# A nanobody against a DUF4440 domain-containing protein

An arginine stood out on one strand of the target, a DUF4440 domain-containing protein from Alphaproteobacteria. It sat near a lysine and beside a helical surface rich in alanine and other nonpolar residues, and the nanobody lay across this site. All structures and effects described here came from computational prediction, and real binding may differ.

Target sequence: MRSTGARDHEELKRLNARINDAENRGDRVFLAAVLAPKFAFQRADPERTVDDAGTFLQKVAPGGERTIRVLKPIQLFNDRALVQCIVTQGGRDYHNLRLFVRRDEEWKLLAWANEPH

Starting nanobody: QVQLVESGGGLVQAGGSLKVSCAASGRLSDFDLIAWFRQAPGKEREFVSGIIYGTYKHYADSVKGRFTISRDNTKNTVSLQMDSLKPEDTAVYYCAALVYLSLGFLKSEGLDYWGQGTQVTVSS

Predicted structure:
Amino acid sequence: MRSTGARDHEELKRLNARINDAENRGDRVFLAAVLAPKFAFQRADPERTVDDAGTFLQKVAPGGERTIRVLKPIQLFNDRALVQCIVTQGGRDYHNLRLFVRRDEEWKLLAWANEPH
Amino acid sequence: QVQLVESGGGLVQAGGSLKVSCAASGRLSDFDLIAWFRQAPGKEREFVSGIIYGTYKHYADSVKGRFTISRDNTKNTVSLQMDSLKPEDTAVYYCAALVYLSLGFLKSEGLDYWGQGTQVTVSS
């Protein structure tokens, strides 16, 4: 049974909240499981550093009280989804763009970019 | 069908070192995870170490700092270098693989393929 658009929207919203909580707890196990193969995270630094899965997971640490607001609309393209969210940490807002892919019936995070807002 | 074959087990005195290796019949890049588990007599299999997406190395707390997992693309093997061995490290060591990474990868129930195991015995 293929998921409907409404179910995918709910699932992606819930998944992004779980990612936020895992970052706050430093839960590298959950975060490793949610990443897709060839995951890339482009940071907004002047060199436009791109972290792979290993580098991203090494930087995960408990602390920080991140809150997240998933922006509408979530753009669905069959087995791909583009999610924008605002993450607030330490009084600063970060705009996040996340590309998810469906793999073995689960949404996985393939690509991520963020910037201060 | 994937075959995993462990080698390199043996008897070693406490404080010594040993290296176990796992050869895979398929390409290592076909697996999201290749991992080592171990099972001591009377105990459940437990996760020891794994390589995720060929790059991120994860270790159980009990072995962190003493064990090193590595991948040899030329030989298509994953190895576990075990230093500062203790009698409690005595176990059958299993190579395991998972095609699609899921949250259950730290538990033996979550893995797709298993080797037959190699015995590591650490005497006091």

Numbering runs sequentially along each chain and follows no antibody scheme. At the start, the binder's CDR1 offered Asp32 as a salt-bridge partner for that arginine, target Arg103. CDR2 rested on the target through Tyr53 and Tyr56, while CDR3 reached from Arg103 to the helix carrying target Val29, Phe30 and Ala33. Every change was made in the binder, and each mutant was built from the current lead and compared with it.

## The strand and the CDR2 tyrosines

The first mutant changed Tyr100 to Glu and Ser108 to Ala, and was predicted to impair binding severely. Tyr100 had lain against target Arg103 and Asp104, whereas Ser108 had no lasting contact. Glutamate can pair with arginine, but it also gives up a broad ring and may repel aspartate. The complex could no longer be placed reliably, so the cause stayed open.

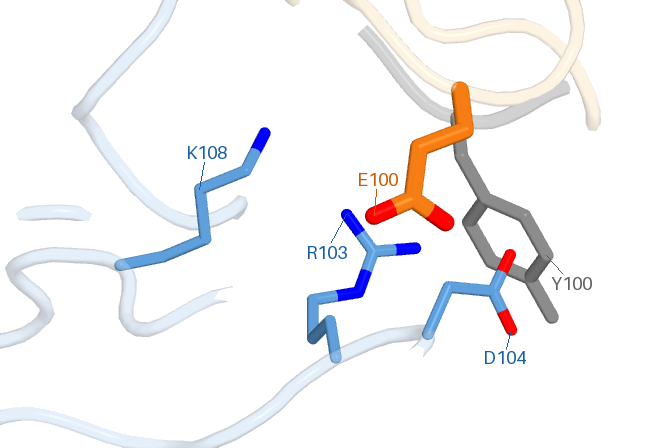
Tyr100 to Glu near target Arg103, Asp104 and Lys108, with the old side chain gray, the new one orange and target residues blue. Only one of the repeated predictions is pictured each time, with dashes for its possible hydrogen bonds; some don't hold up in repeat predictions, and the text doesn't count them.

Changing both Tyr56 and Tyr100 to Phe was expected to hurt. Tyr56 had rested on target Gly54 and Leu57, and Tyr100 on Arg103 and Asp104. Both rings survived and only their hydroxyls went, yet the pose became uncertain. Neither hydroxyl had an identified hydrogen bond to the target, so the contacts offered little explanation.

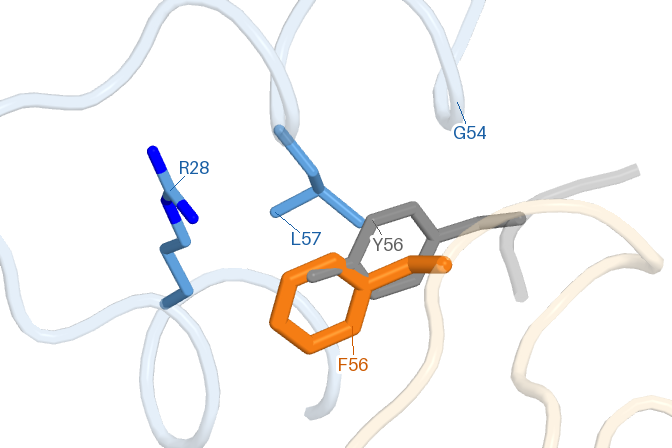
Tyr56 to Phe beside target Arg28, Gly54 and Leu57.

With Tyr53 to Met and Tyr56 to Glu, the mutant was far inferior by the score. Tyr53 had hydrogen-bonded to the backbone of target Leu35 and covered Leu35, Ala36 and Pro37. Methionine could not donate that bond, and glutamate would bring charge toward target Leu57. Either might have explained why no convincing complex emerged.

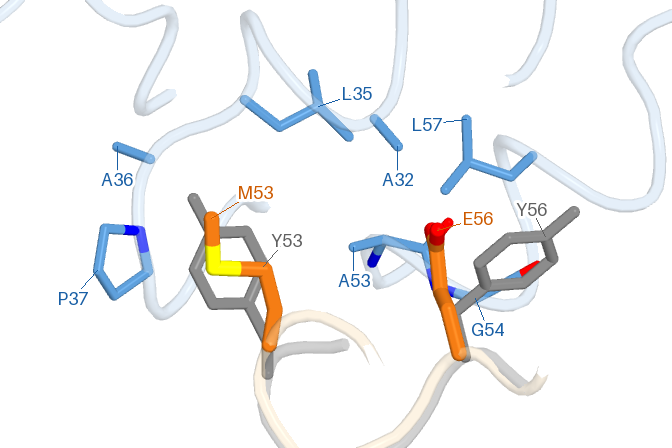
Tyr53 to Met and Tyr56 to Glu, overlaid on the earlier pose near target Leu35, Pro37, Gly54 and Leu57.

Tyr53 to Val with Thr55 to Gln was predicted to diminish binding sharply. Valine lacked both the reach and the hydrogen-bonding group that tyrosine had brought to target Leu35, while Thr55 had only grazed target Gly54. The model again failed to settle on an arrangement, and I suspected position 53 more, though it was not tested alone.

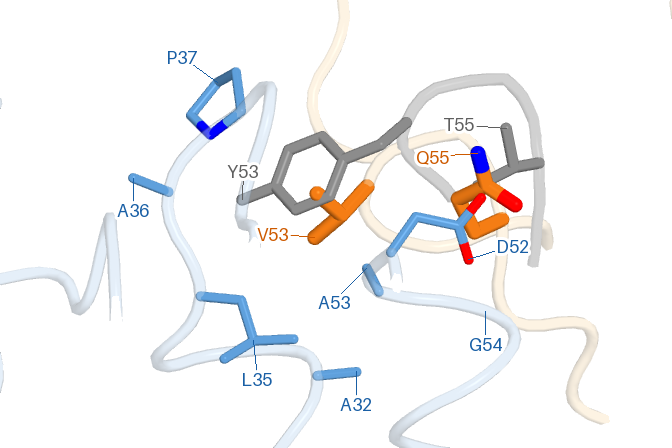
Tyr53 to Val and Thr55 to Gln near target Leu35, Pro37 and Gly54.

A mutant combining Tyr53 to His, Thr55 to Ser, Val99 to Arg and Tyr100 to Glu was predicted to improve binding, and became the current lead. The pose shifted. His53 hydrogen-bonded to the backbone of target Ala32 and nestled against Ala32 and Ala53. Glu100 lay against target Pro37 and Arg103 and formed salt bridges with Arg103 and Lys108, despite the like charge of Asp104 nearby. Binder Asp32 lost its own bridge to Arg103.

Ser55 still just brushed target Gly54, and Arg99 lost valine's faint touch on Arg103. Elsewhere, binder Tyr56 gained target Gln58, and binder Leu101 gained Ala32. The same glutamate had appeared in the unsuccessful first mutant, so its value probably depended on the accompanying changes and the new pose.

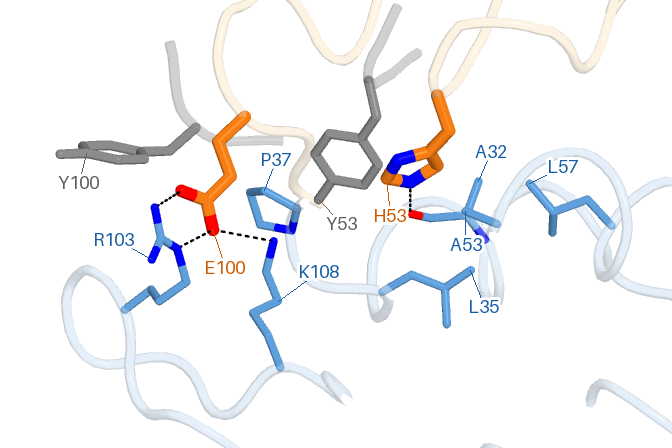
Tyr53 to His and Tyr100 to Glu among target Ala32, Pro37, Ala53, Arg103 and Lys108.

## The helical face

Tyr56 to Arg together with Leu106 to Tyr was expected to hurt badly. In the current lead, Tyr56 spanned target Arg28, Leu57 and Gln58, and Leu106 touched target Val29. A new arginine might have been repelled by Arg28, and tyrosine might have crowded Val29, but the prediction was too uncertain to show either.

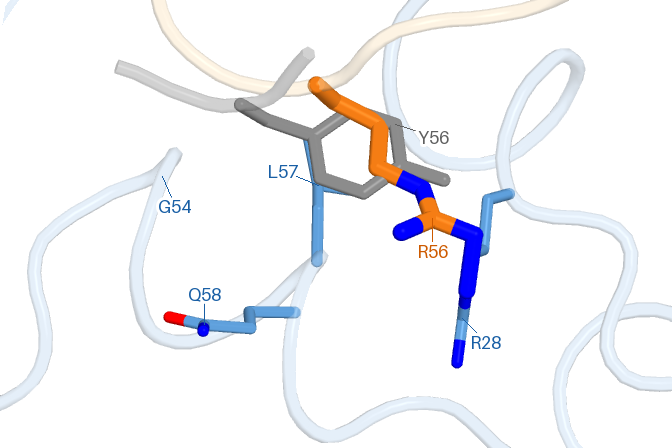
Tyr56 to Arg beside target Arg28, Leu57 and Gln58.

Next came His53 to Tyr, Leu101 to Phe, Ser102 to His and Leu103 to Tyr, a set predicted to impair binding greatly. His53 and Leu101 had sat on target Ala32, Leu101 and Leu103 on Ala33, and Leu103 also on Phe30. Ser102 had skimmed Ala33 and Glu106. All four replacements were larger, and no dependable pose remained. Their combined bulk may have been too much against a helix whose short side chains allowed a close approach.

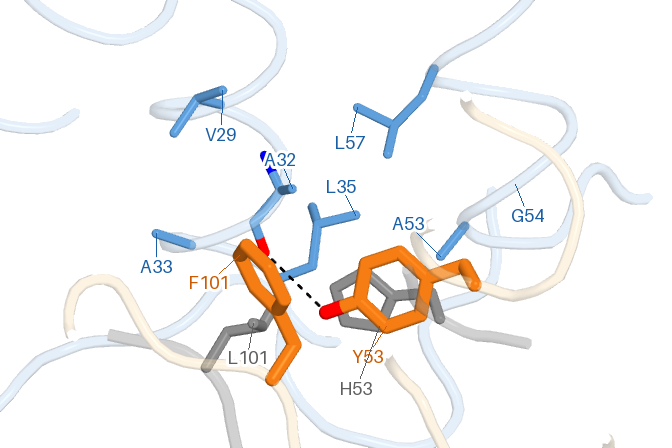
His53 to Tyr and Leu101 to Phe near target Val29, Ala32, Ala33 and Ala53.

## The margins of CDR2 and CDR3

Lys57 to Leu and Leu98 to Lys gave a mutant that was superior by the score, and both changes were carried forward. Neither position made a persistent target contact before or after, and binder Leu101 even lost its contact with target Ala33. The interface did not explain the gain, though an effect on loop shape was possible.

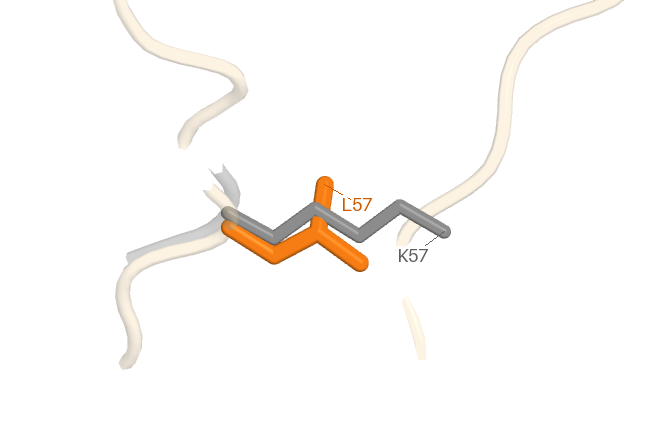
Lys57 to Leu in the binder, with no target residue near enough to be drawn.

## The side chains facing the helices

Tyr56 to Phe with Leu101 to Ile was predicted to leave binding about the same, so the current lead stayed. Phe56 kept target Arg28 and Leu57 but let go of Gln58. Ile101 held target Ala32, added Ala33 and preserved the backbone hydrogen bond to Lys108. A small loss may have offset a small gain, and the hydroxyl at 56 appeared dispensable in this setting.

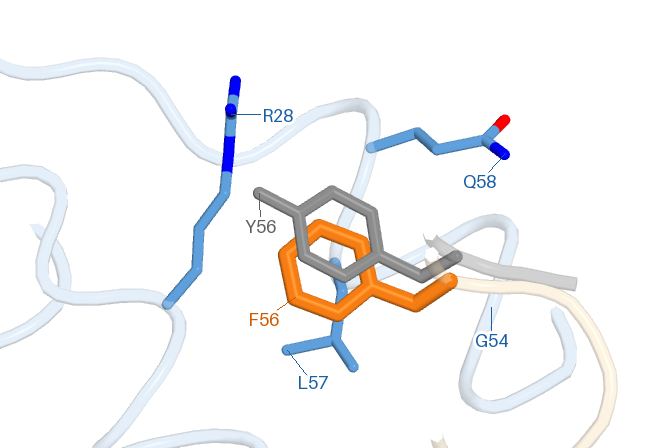
Tyr56 to Phe beside target Arg28, Leu57 and Gln58.

Taken together, His58 to Lys, Leu103 to Pro, Phe105 to Ile and Leu106 to Phe were predicted to diminish binding steeply. Phe105 had covered target Val29, Ala32 and Ala33, while Ile105 held nothing consistently. Pro103 kept Ala33 but lost Phe30, and Lys58 only grazed the Val29 that histidine had rested on. Phe106 still met Val29. Binder Ser55 gained a backbone hydrogen bond to target Gln58, and binder Leu101 regained Ala33, but these apparently could not offset the lost nonpolar cover.

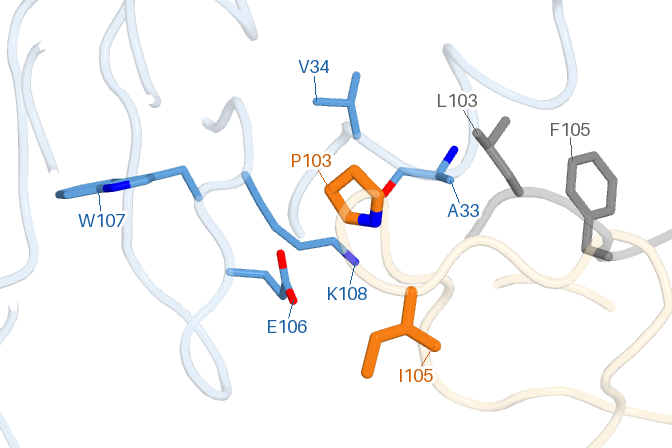
Leu103 to Pro and Phe105 to Ile, with the old binder overlaid on the new pose near target Ala33, Val34 and Lys108.

The mutant with Ile52 to Phe, Tyr56 to Trp, Leu101 to Phe and Ser102 to Arg was inferior by the score. Phe52 firmed up a light contact with target Ala32, Trp56 added Val29, and Phe101 added Val29 and Ala33. Arg102 only brushed the target, and binder Glu100 leaned on target Lys108. Meanwhile, binder Phe105 lost Val29 and Ala33. The new rings may simply have displaced one that already fitted well.

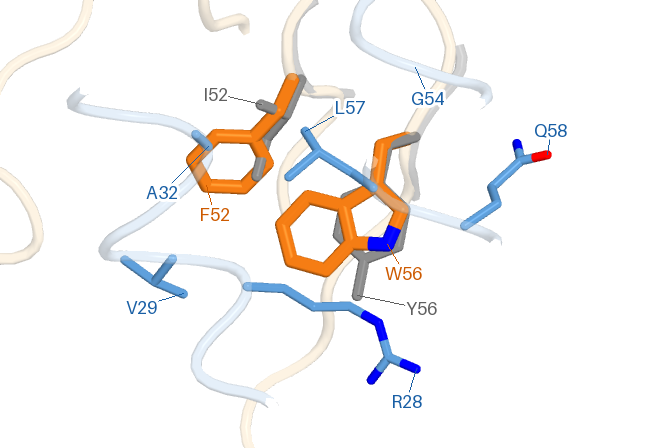
Tyr56 to Trp and Ile52 to Phe near target Arg28, Val29, Ala32 and Leu57.

Ile52 to Arg, His53 to Asn, Tyr56 to Phe and Leu103 to Val were jointly expected to hurt a great deal, and left no trustworthy pose. Arginine brought charge to a position bordering target Ala32 and Leu57. Asparagine removed the ring that had met Ala32 and Ala53, and valine shortened the reach toward Phe30. Since Phe56 had been tolerated with Ile101, these three seemed likelier causes.

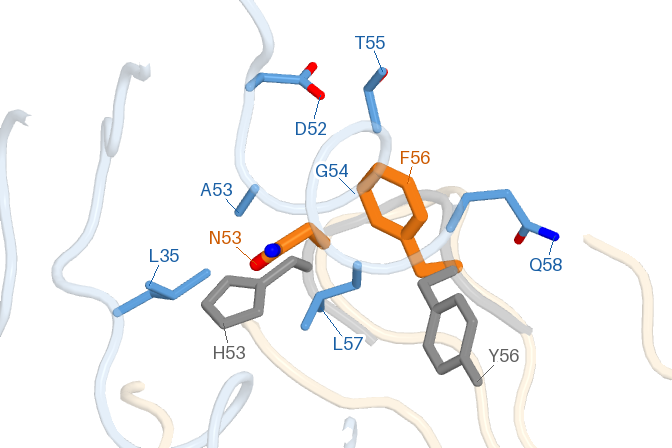
Tyr56 to Phe and His53 to Asn, overlaid on the earlier pose near target Ala53, Leu57 and Gln58.

A large drop in binding was predicted for Ser55 to Lys, Tyr56 to Trp, Ser102 to Arg and Phe105 to Ile. Two serines that had scarcely met the target became long, positive side chains, Tyr56 grew beside target Arg28, and the ring over Val29, Ala32 and Ala33 disappeared. The model could not place this mutant with confidence. Trp56 and Arg102 had earlier been part of a milder loss, which cast suspicion on Lys55 and Ile105.

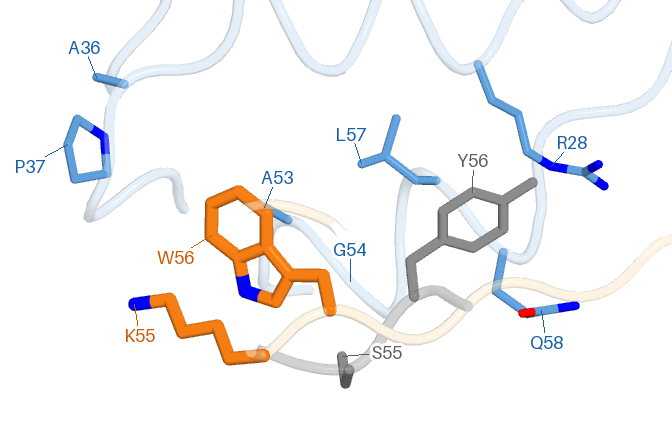
Tyr56 to Trp and Ser55 to Lys near target Arg28, Gly54, Leu57 and Gln58.

Tyr56 to Asp paired with Leu103 to Pro was predicted to impair binding heavily, with no clear pose. Aspartate might have attracted target Arg28, but it could not replace a ring spread across Arg28, Leu57 and Gln58. Proline constrained the backbone and removed the leucine that had reached target Phe30 and Ala33. Both ends of the helical contact were plausibly weakened.

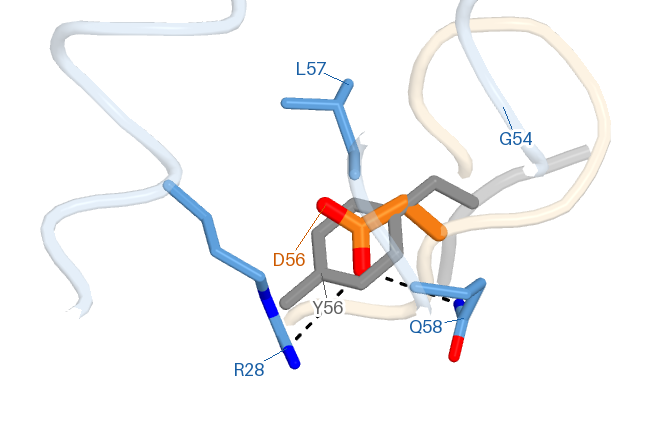
Tyr56 to Asp beside target Arg28, Leu57 and Gln58.

## CDR1 and the CDR3 loop

Asp32 to Ser with Gly110 to Lys was predicted to boost binding, and this mutant became the current lead. Binder Asp32 had lacked a stable partner since the pose shifted, and serine now lightly touched target Pro37. Position 110 stayed out of contact. Binder Glu100 lost its salt bridge to target Lys108, and binder Leu103 lost Ala33, so the contacts did not account for the gain. Removing an unpaired charge near the interface may have contributed.

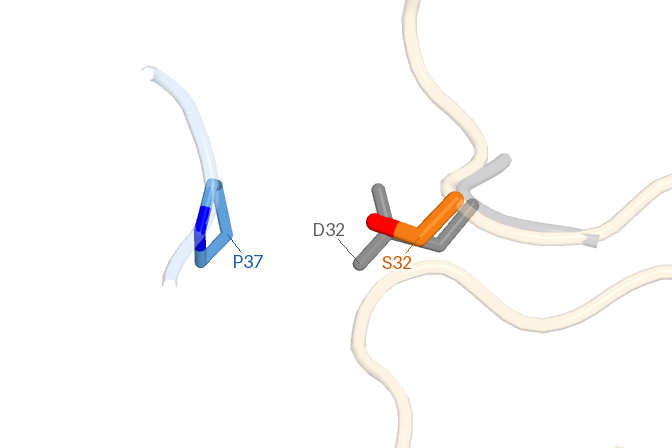
Asp32 to Ser near target Pro37.

Leu101 to Thr and Leu111 to Gln were expected to help, and both were kept. Leu101 had by then been resting on target Ala32 and Ala33. Threonine retained Ala33 and the backbone hydrogen bond to Lys108, and added a hydrogen bond to the backbone of Ala32. Binder Glu100 also recovered its bridge to Lys108. Position 111 made no regular contact in either form, which made threonine the more visible explanation, though not an isolated one.

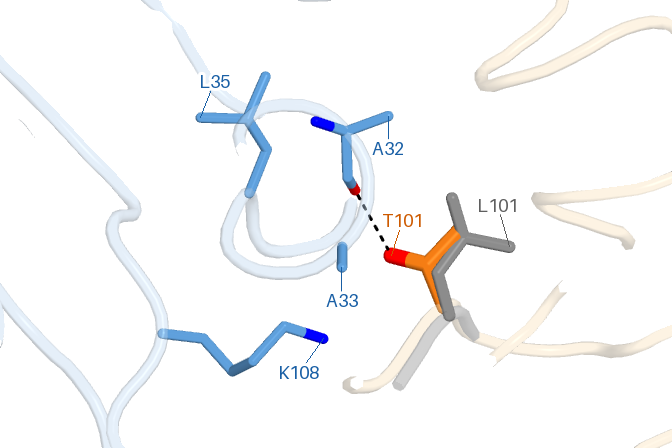
Leu101 to Thr among target Ala32, Ala33, Leu35 and Lys108.

## The whole interface

That mutant was the best design overall, far superior to the start by the score, with a confidently predicted interface. It carried Ser32, His53, Ser55, Leu57, Lys98, Arg99, Glu100, Thr101, Lys110 and Gln111.

Final nanobody: QVQLVESGGGLVQAGGSLKVSCAASGRLSDFSLIAWFRQAPGKEREFVSGIIHGSYLHYADSVKGRFTISRDNTKNTVSLQMDSLKPEDTAVYYCAAKRETSLGFLKSEKQDYWGQGTQVTVSS

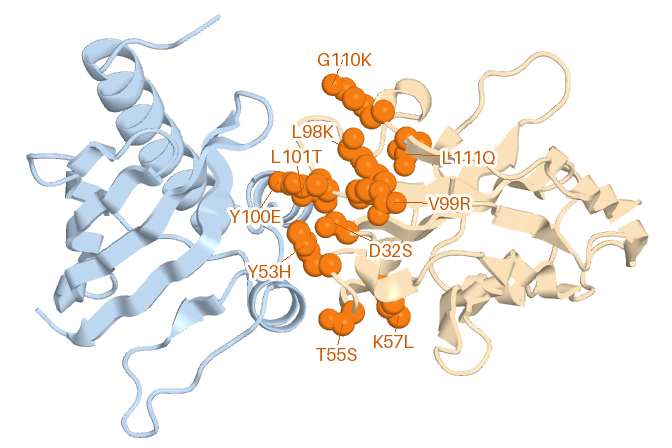
The whole final complex, with the target pale blue, the binder pale orange and side chains that differ from the start as orange spheres.

## What this target wants from a binder

The predictions favored an acidic side chain, binder Glu100, between target Arg103 and Lys108, provided the pose allowed both salt bridges. They also favored compact hydrogen-bonding side chains, His53 and Thr101, against the backbone of target Ala32, with the main chain at 101 engaging Lys108.

Around these polar anchors, they favored fitted nonpolar cover. Binder Phe105 spread over target Val29, Ala32 and Ala33, Leu103 reached Phe30, and His58 and Leu106 met Val29. An aromatic ring at binder position 56, tyrosine or possibly phenylalanine, lay across target Arg28 and Leu57.

The predictions disfavored mutants that put charge at 56, shortened Leu103, removed the ring at 105 or crowded several large side chains onto the helix. Because changes always came in groups, these were patterns rather than verdicts on single residues.